The target is Extensin-like C-terminal domain-containing protein.

Target sequence: MKPWLCAAGVELRDAVTTWYPDRRTTSDGWLGDARHAARKSDHNPDSTGCVRAIDIDSRLDSSEGLSVYLADQIRICAKTDKRISYVIHNGMIASRILNFKWRKYSGFNKHTKHIHVSFTKAGDKDGRAFDIPLLGGKI

Starting minibinder: MTKQERLLKMYDAVDAALDELHENDDTSPAAQAIYSALMDMHGAIDKELKADPSFSWDEYIANR

Backbone model:
Amino acid sequence: MKPWLCAAGVELRDAVTTWYPDRRTTSDGWLGDARHAARKSDHNPDSTGCVRAIDIDSRLDSSEGLSVYLADQIRICAKTDKRISYVIHNGMIASRILNFKWRKYSGFNKHTKHIHVSFTKAGDKDGRAFDIPLLGGKI
Amino acid sequence: MTKQERLLKMYDAVDAALDELHENDDTSPAAQAIYSALMDMHGAIDKELKADPSFSWDEYIANR
């Protein structure tokens, strides 16, 4: 079967690239490799081939810390956008289960070189723009 | 079964439980408490695995 990225993941990744076209992409990802496969993660396809996660490289431009602001804006967006399940960056996770409140992330990978975003099934075929200020949204 | 193998088996079981919680819509106080406890267990197991300098997450994942 051919893996395919959920429409919400495609939209978020494309929006980041549109607003930061010169960003680094070395740590970008969506389809799991051997490391992701071992974790039973959202980077692994489901039975239809759907992948419900992306990694966005943390260097968006030359300024330090912009990725921290982006991760927080994704979290805020997720409070009203049911397509987002959780966000991990810099050793912190914001999950729908905890009402998108930041807490310490206990996994072995702290996600300092990228922002991890996992999506719900609601995002499979729903590629509407996210309302994220750094990506052109109003908030 | 070695201590390391037992810890990894428990880590994978905790991962599976976290995945289950992420796949449903339950955000009740009970679900939140379970999620937080699983995250704490996840971190405790990771810490114990890393206390052994011969252990490598990269090697384990590559050979799995």

All structures and binding effects described here come from computation, not from measurement.

## Mutant 1: H42R

Binder H42, on helix 2, only grazes the target's loop residues S106 and G107. Replacing it with arginine is expected to enhance affinity greatly. R42 lies against both residues and hydrogen-bonds to S106, probably because its longer side chain brings hydrogen-bond donors within reach. This mutant becomes the template, the best design so far, on which further substitutions are made.

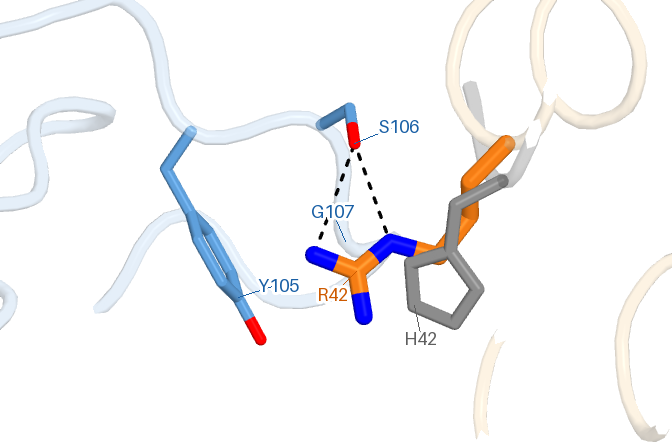
H42R beside target Y105, S106 and G107, with the old side chain gray, the new one orange and target residues blue. Dashes in these pictures mark polar contacts in a single prediction; the text goes by what most predictions agree on, which may be fewer bonds.

## Mutant 2: D15G, D19V, Q32N

On helix 1, D15 has no steady partner and D19 brushes target K40. On helix 2, Q32 rests on target I97 and L98 and hydrogen-bonds to the I97 backbone. Predicted binding is sharply reduced, and the binder cannot be placed reliably. Asparagine may be too short for that bond, or glycine may loosen helix 1.

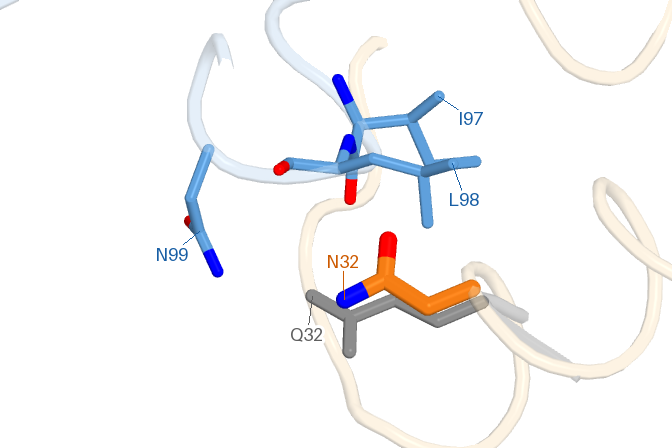
Q32N, overlaid on the template's pose, near target I97, L98 and N99.

## Mutant 3: A17Q, D25E, M39S

Binder A17 and D25 make no lasting contact, while M39 on helix 2 touches target I93, R103 and S106, bonding to S106 through its backbone. The combination is expected to help, and becomes the template.

S39 adds a side-chain hydrogen bond to target S106, while Q17 and E25 stay unengaged. Binder D46 gains contact with target F108, although binder Y35 and D40 lose their links to target S95 and R103. A small polar residue may suit the S106 loop, but serine is not tested alone.

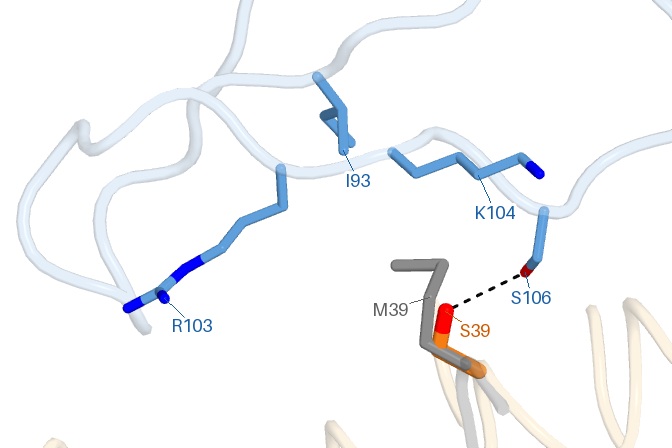
M39S among target I93, R103, K104 and S106.

## Mutant 4: D12Y, D46Y

D12 on helix 1 skims target R39, and D46 on helix 2 leans on target F108. Two tyrosines here are predicted to diminish binding. Each ring contacts its predecessor's partner, but a salt bridge between binder D15 and target R39 disappears. That charge pair may be worth more than the added bulk.

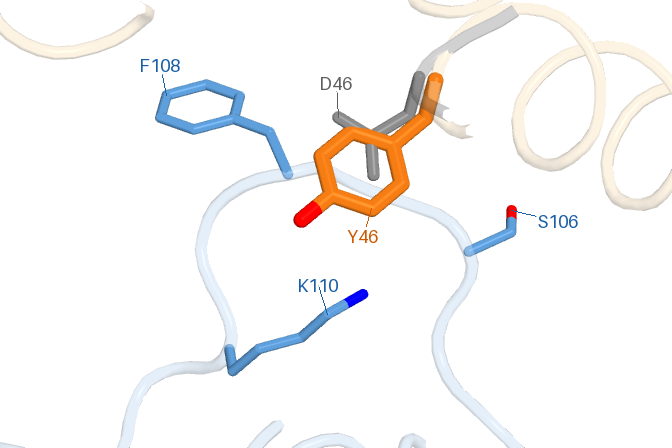
D46Y with target S106, F108 and K110.

## Mutant 5: D12E

This substitution lengthens binder D12, which hardly reaches target R39, while keeping its charge. Predicted binding is essentially unchanged, so the template stays. E12 does form a salt bridge with R39, perhaps adding little because binder D15 already pairs with it.

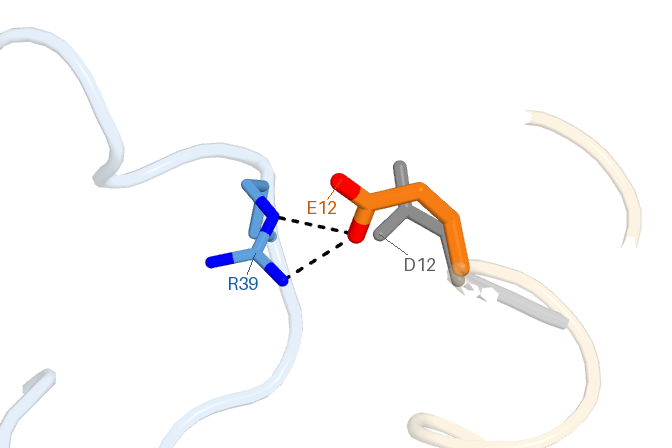
D12E next to target R39.

## Mutant 6: A31I

A31 on helix 2 has only slight contact with target I97. Isoleucine is expected to make little difference and is not kept. I31 finds no steady partner, so its hydrophobic bulk appears unused. Binder H22 gains contacts with target S95, R96 and I97, without evident benefit.

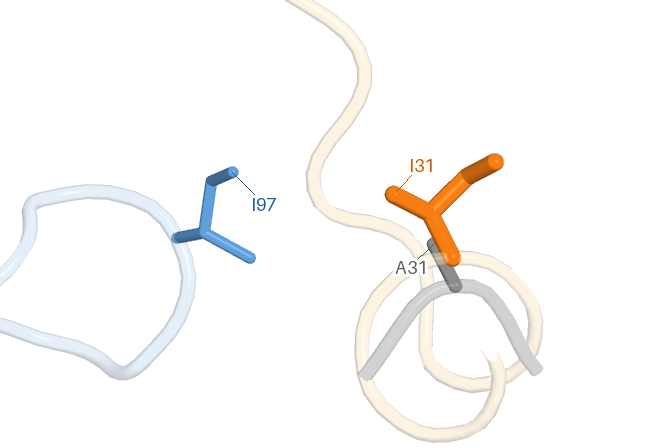
A31I near target I97.

## Mutant 7: E20A, Y35F, D46I

E20 on helix 1 forms a salt bridge with target K40. On helix 2, Y35 covers target I97 and L98, and D46 meets target F108. Together, the substitutions are expected to hurt badly.

F35 and I46 retain those partners, but the K40 bridge is gone, as are hydrogen bonds from binder Y11 and S39 to target F108 and S106. Hydrophobic contact seems unable to replace these polar links.

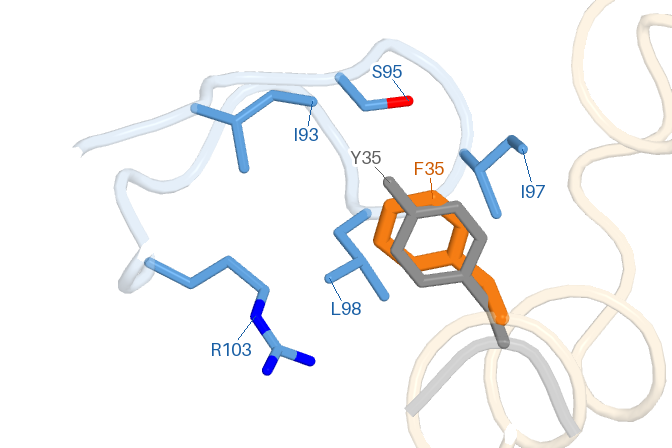
Y35F with target I93, S95, I97, L98 and R103.

## Mutant 8: A31T, Y35I

Binder A31 sits at the fringe of target I97, while Y35 spans target I97 and L98. This pair is predicted to diminish binding strongly. Both new residues touch I97, but position 35 loses L98, and binder S39 loses a hydrogen bond to target S106. A short, branched side chain may be a poor stand-in for the broad ring, though A31T could contribute.

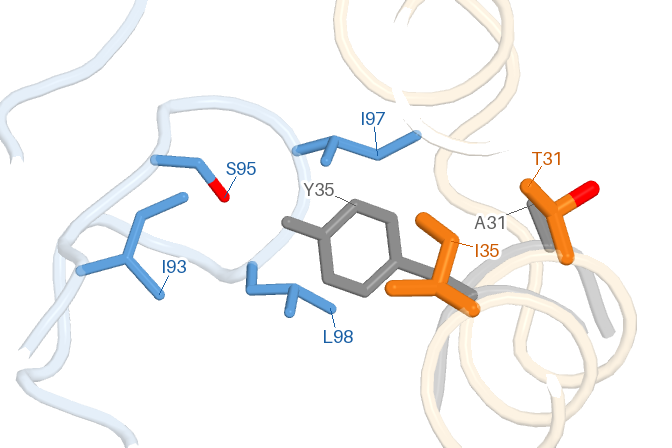
Y35I and A31T beside target I93, S95, I97 and L98.

## Mutant 9: D12E, E20A, W57Y

Binder D12 grazes target R39, E20 pairs with target K40, and W57 on helix 3 rests against target F108. Predicted binding is greatly reduced.

Y57 keeps F108 and hydrogen-bonds to R39, and binder D46 gains a salt bridge to target K110. However, the bridges from binder E20 and D15 vanish, and binder I61 leaves F108. Since D12E alone is neutral, E20A and W57Y are the likelier causes.

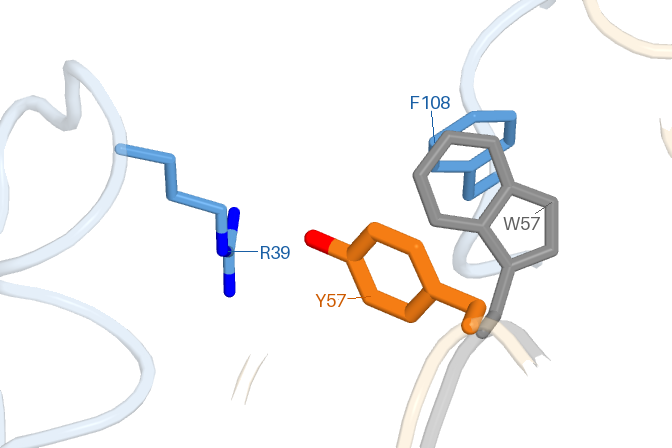
W57Y with target R39 and F108.

## Mutant 10: G43H, I61L

G43 on helix 2 scarcely meets target S106. I61 on helix 3 contacts target H36 and F108, with a backbone hydrogen bond to H36. These substitutions are expected to reduce affinity. H43 settles against S106, while L61 keeps F108 but trades H36 for target R35. Leucine's different branching may seat helix 3 less well, or histidine may crowd the loop.

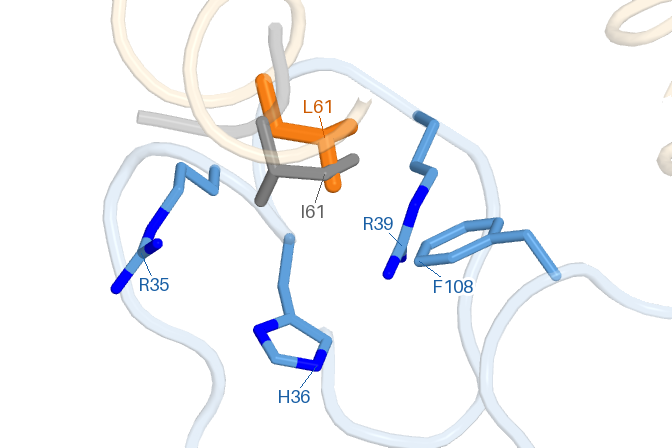
I61L among target R35, H36, R39 and F108.

## Mutant 11: L21N, D26S, A62R

Binder L21 on helix 1 and D26 in the following loop brush target I97, and A62 on helix 3 brushes target R35 and H36. Changing all three is expected to hurt severely. No dependable bound arrangement emerges. Such faint contacts do not explain the loss, though a polar residue at 21 could weaken the binder's own fold.

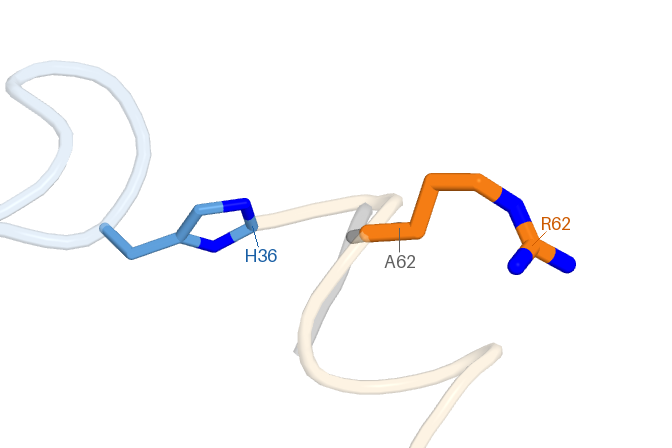
A62R, superimposed on the template's pose, near target H36.

## Mutant 12: H22V, W57V, I61Q

H22 on helix 1 lies against target Y86. Binder W57 and I61 share target F108, and I61 also meets target H36. The mutant is predicted to diminish binding substantially.

Both valines keep their partners, but Q61 makes only glancing contacts. Binder L8, L49 and F55 now touch F108, suggesting a rearrangement that fails to make up for the large hydrophobic side chains.

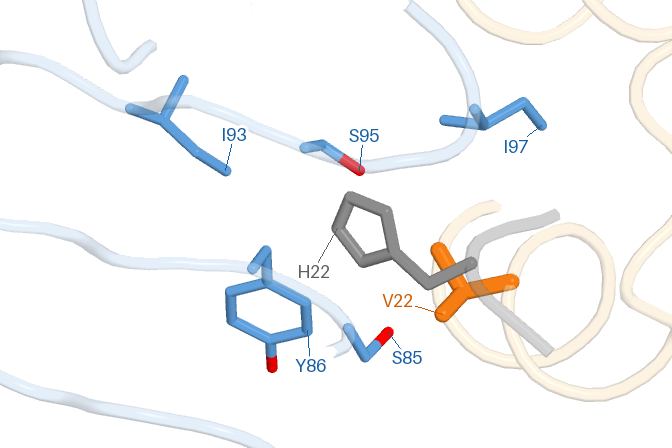
H22V with target S85, Y86, I93, S95 and I97.

## Mutant 13: D12Q, R42M

Binder D12 is marginally in touch with target R39, whereas R42 runs along target Y105, S106 and G107 and hydrogen-bonds to S106. Predicted binding is much reduced. Q12 merely skims target A37, and M42 retains only nonbonded contact with S106. Methionine cannot donate arginine's hydrogen bond, a plausible source of the loss.

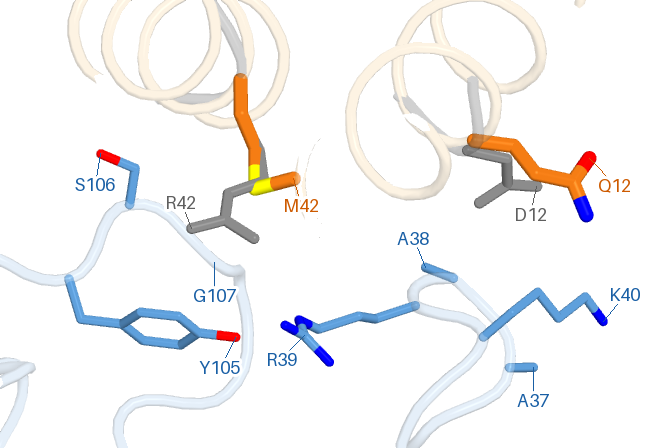
R42M and D12Q with target residues A37 to K40 and Y105 to G107.

## Mutant 14: E23A, S36V

E23 on helix 1 forms a salt bridge with target K40 but also sits near the negatively charged target D42. S36 on helix 2 just reaches target L98. The pair is predicted to boost binding and becomes the template.

V36 now nestles against L98, and the A23 backbone hydrogen-bonds to target K121. Binder E25 engages target T120 and K121, and binder H22 bonds to target S95. Less charge repulsion and a better hydrophobic match may both contribute.

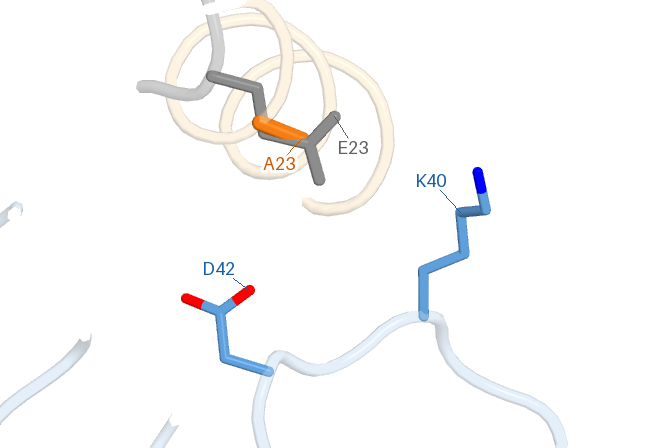
E23A beside target K40 and D42.

## Mutant 15: A33V, W57V, I61L

A33 on helix 2 has no stable partner, while binder W57 and I61 both press on target F108. This set is expected to reduce affinity. V33 stays unengaged, V57 keeps F108, and L61 hardly reaches it. Binder L8, L49 and Y60 gain contact with the ring, but apparently fit it less well than the original pair.

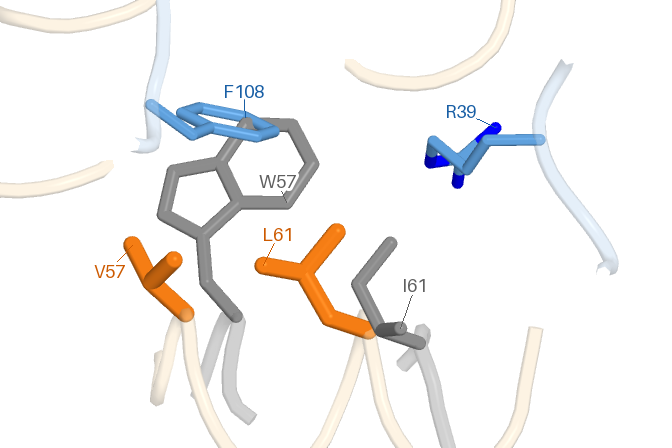
I61L and W57V near target R39 and F108.

## Mutant 16: R42M

Here binder R42, which lines target Y105 to G107 and bonds to S106, changes alone. Methionine is expected to reduce affinity sharply. It still touches S106 and G107 but loses Y105 and the hydrogen bond. With histidine also faring poorly here, the site seems to need arginine's combination of reach and polar tip.

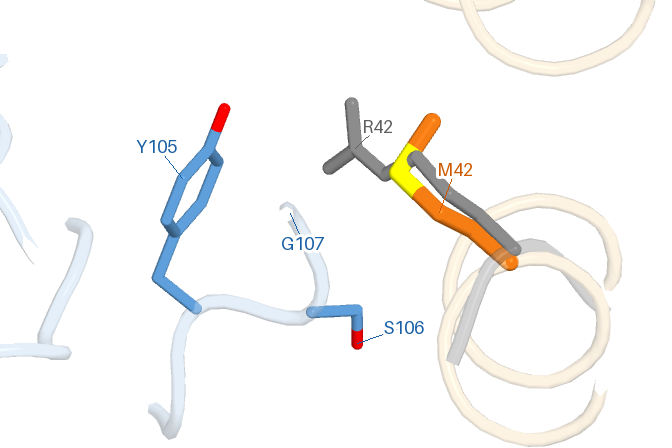
R42M alongside target Y105, S106 and G107.

## Mutant 17: L21P, D40I, A62L

Binder L21 and D40 lightly touch target I97 and R103, respectively, and A62 has no steady contact. Predicted binding is drastically reduced, and the binder's position becomes uncertain. Proline lacks the backbone hydrogen-bond donor a helix needs, so it may disrupt helix 1, although the other substitutions cannot be ruled out.

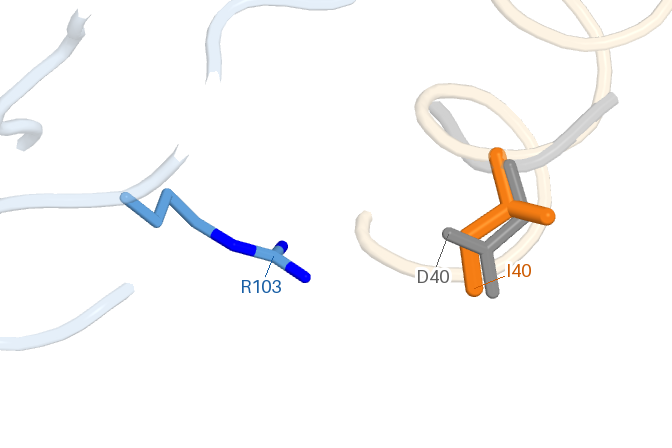
D40I, overlaid on the template's pose, beside target R103.

## Mutant 18: D19T, Y35V, W57T

Binder D19 skirts target K40, S41 and Y86. Binder Y35 covers target I97 and L98, and W57 meets target F108. The trio is expected to hurt greatly.

V35 and T57 keep those partners and T19 closes on K40 and S41, but binder H22, A23 and E25 lose links to target S95, K121 and T120. Removing two aromatic rings may shift how the whole binder sits.

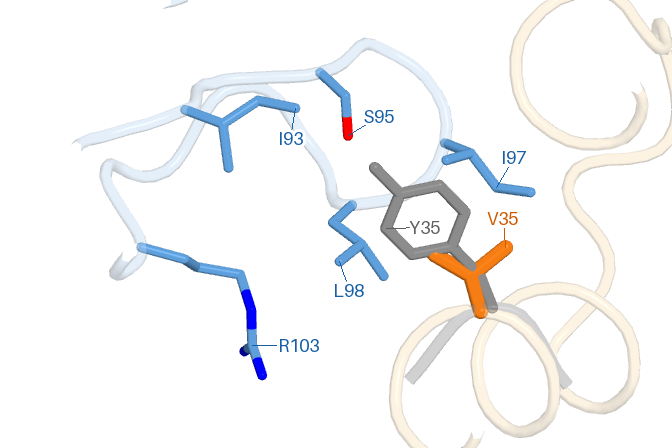
Y35V among target I93, S95, I97, L98 and R103.

## Mutant 19: D12E

In the current template, binder D12 forms a salt bridge with target R39. With glutamate, predicted binding is about the same, and the substitution is not kept. E12 has no steady contact, but binder R64 also no longer sits near the like-charged R39, so the effects may cancel.

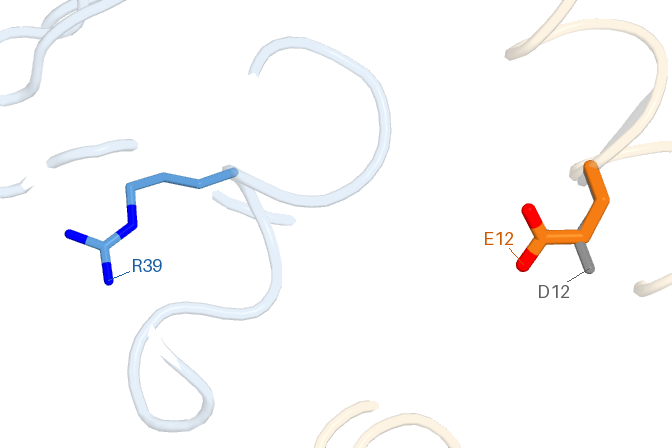
D12E with target R39.

## What the target wants

The best design overall is mutant 14, which carries H42R, A17Q, D25E, M39S, E23A and S36V. Its predicted binding is far better than the starting design's, and its interface is modelled with confidence.

Final sequence: MTKQERLLKMYDAVDAQLDELHANEDTSPAAQAIYVALSDMRGAIDKELKADPSFSWDEYIANR

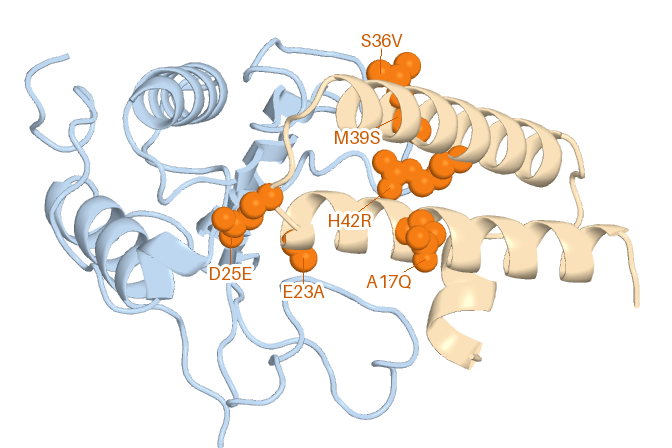
The final complex, with the target pale blue, the binder pale orange and side chains that differ from the start as orange spheres.

The predictions most clearly favor arginine at binder position 42, reaching along target Y105 to G107 and hydrogen-bonding to S106. The other preferences rest on combined substitutions and are less certain. Small, polar S39 suits that same loop. Target I97 and L98 favor binder Y35 and hydrophobic V36, with Q32 bonding to the backbone, while target F108 favors the bulky binder pair W57 and I61.

On helix 1, the predictions favor acidic D15 and E20 opposite target R39 and K40, but a small neutral residue at 23, where glutamate approaches target D42. Binder position 12 accepts either acid, and isoleucine at 31 adds nothing. They argue against shrinking the aromatic residues, trading polar links for hydrophobic bulk, or putting proline or asparagine at 21, where the binder's own fold may be at stake.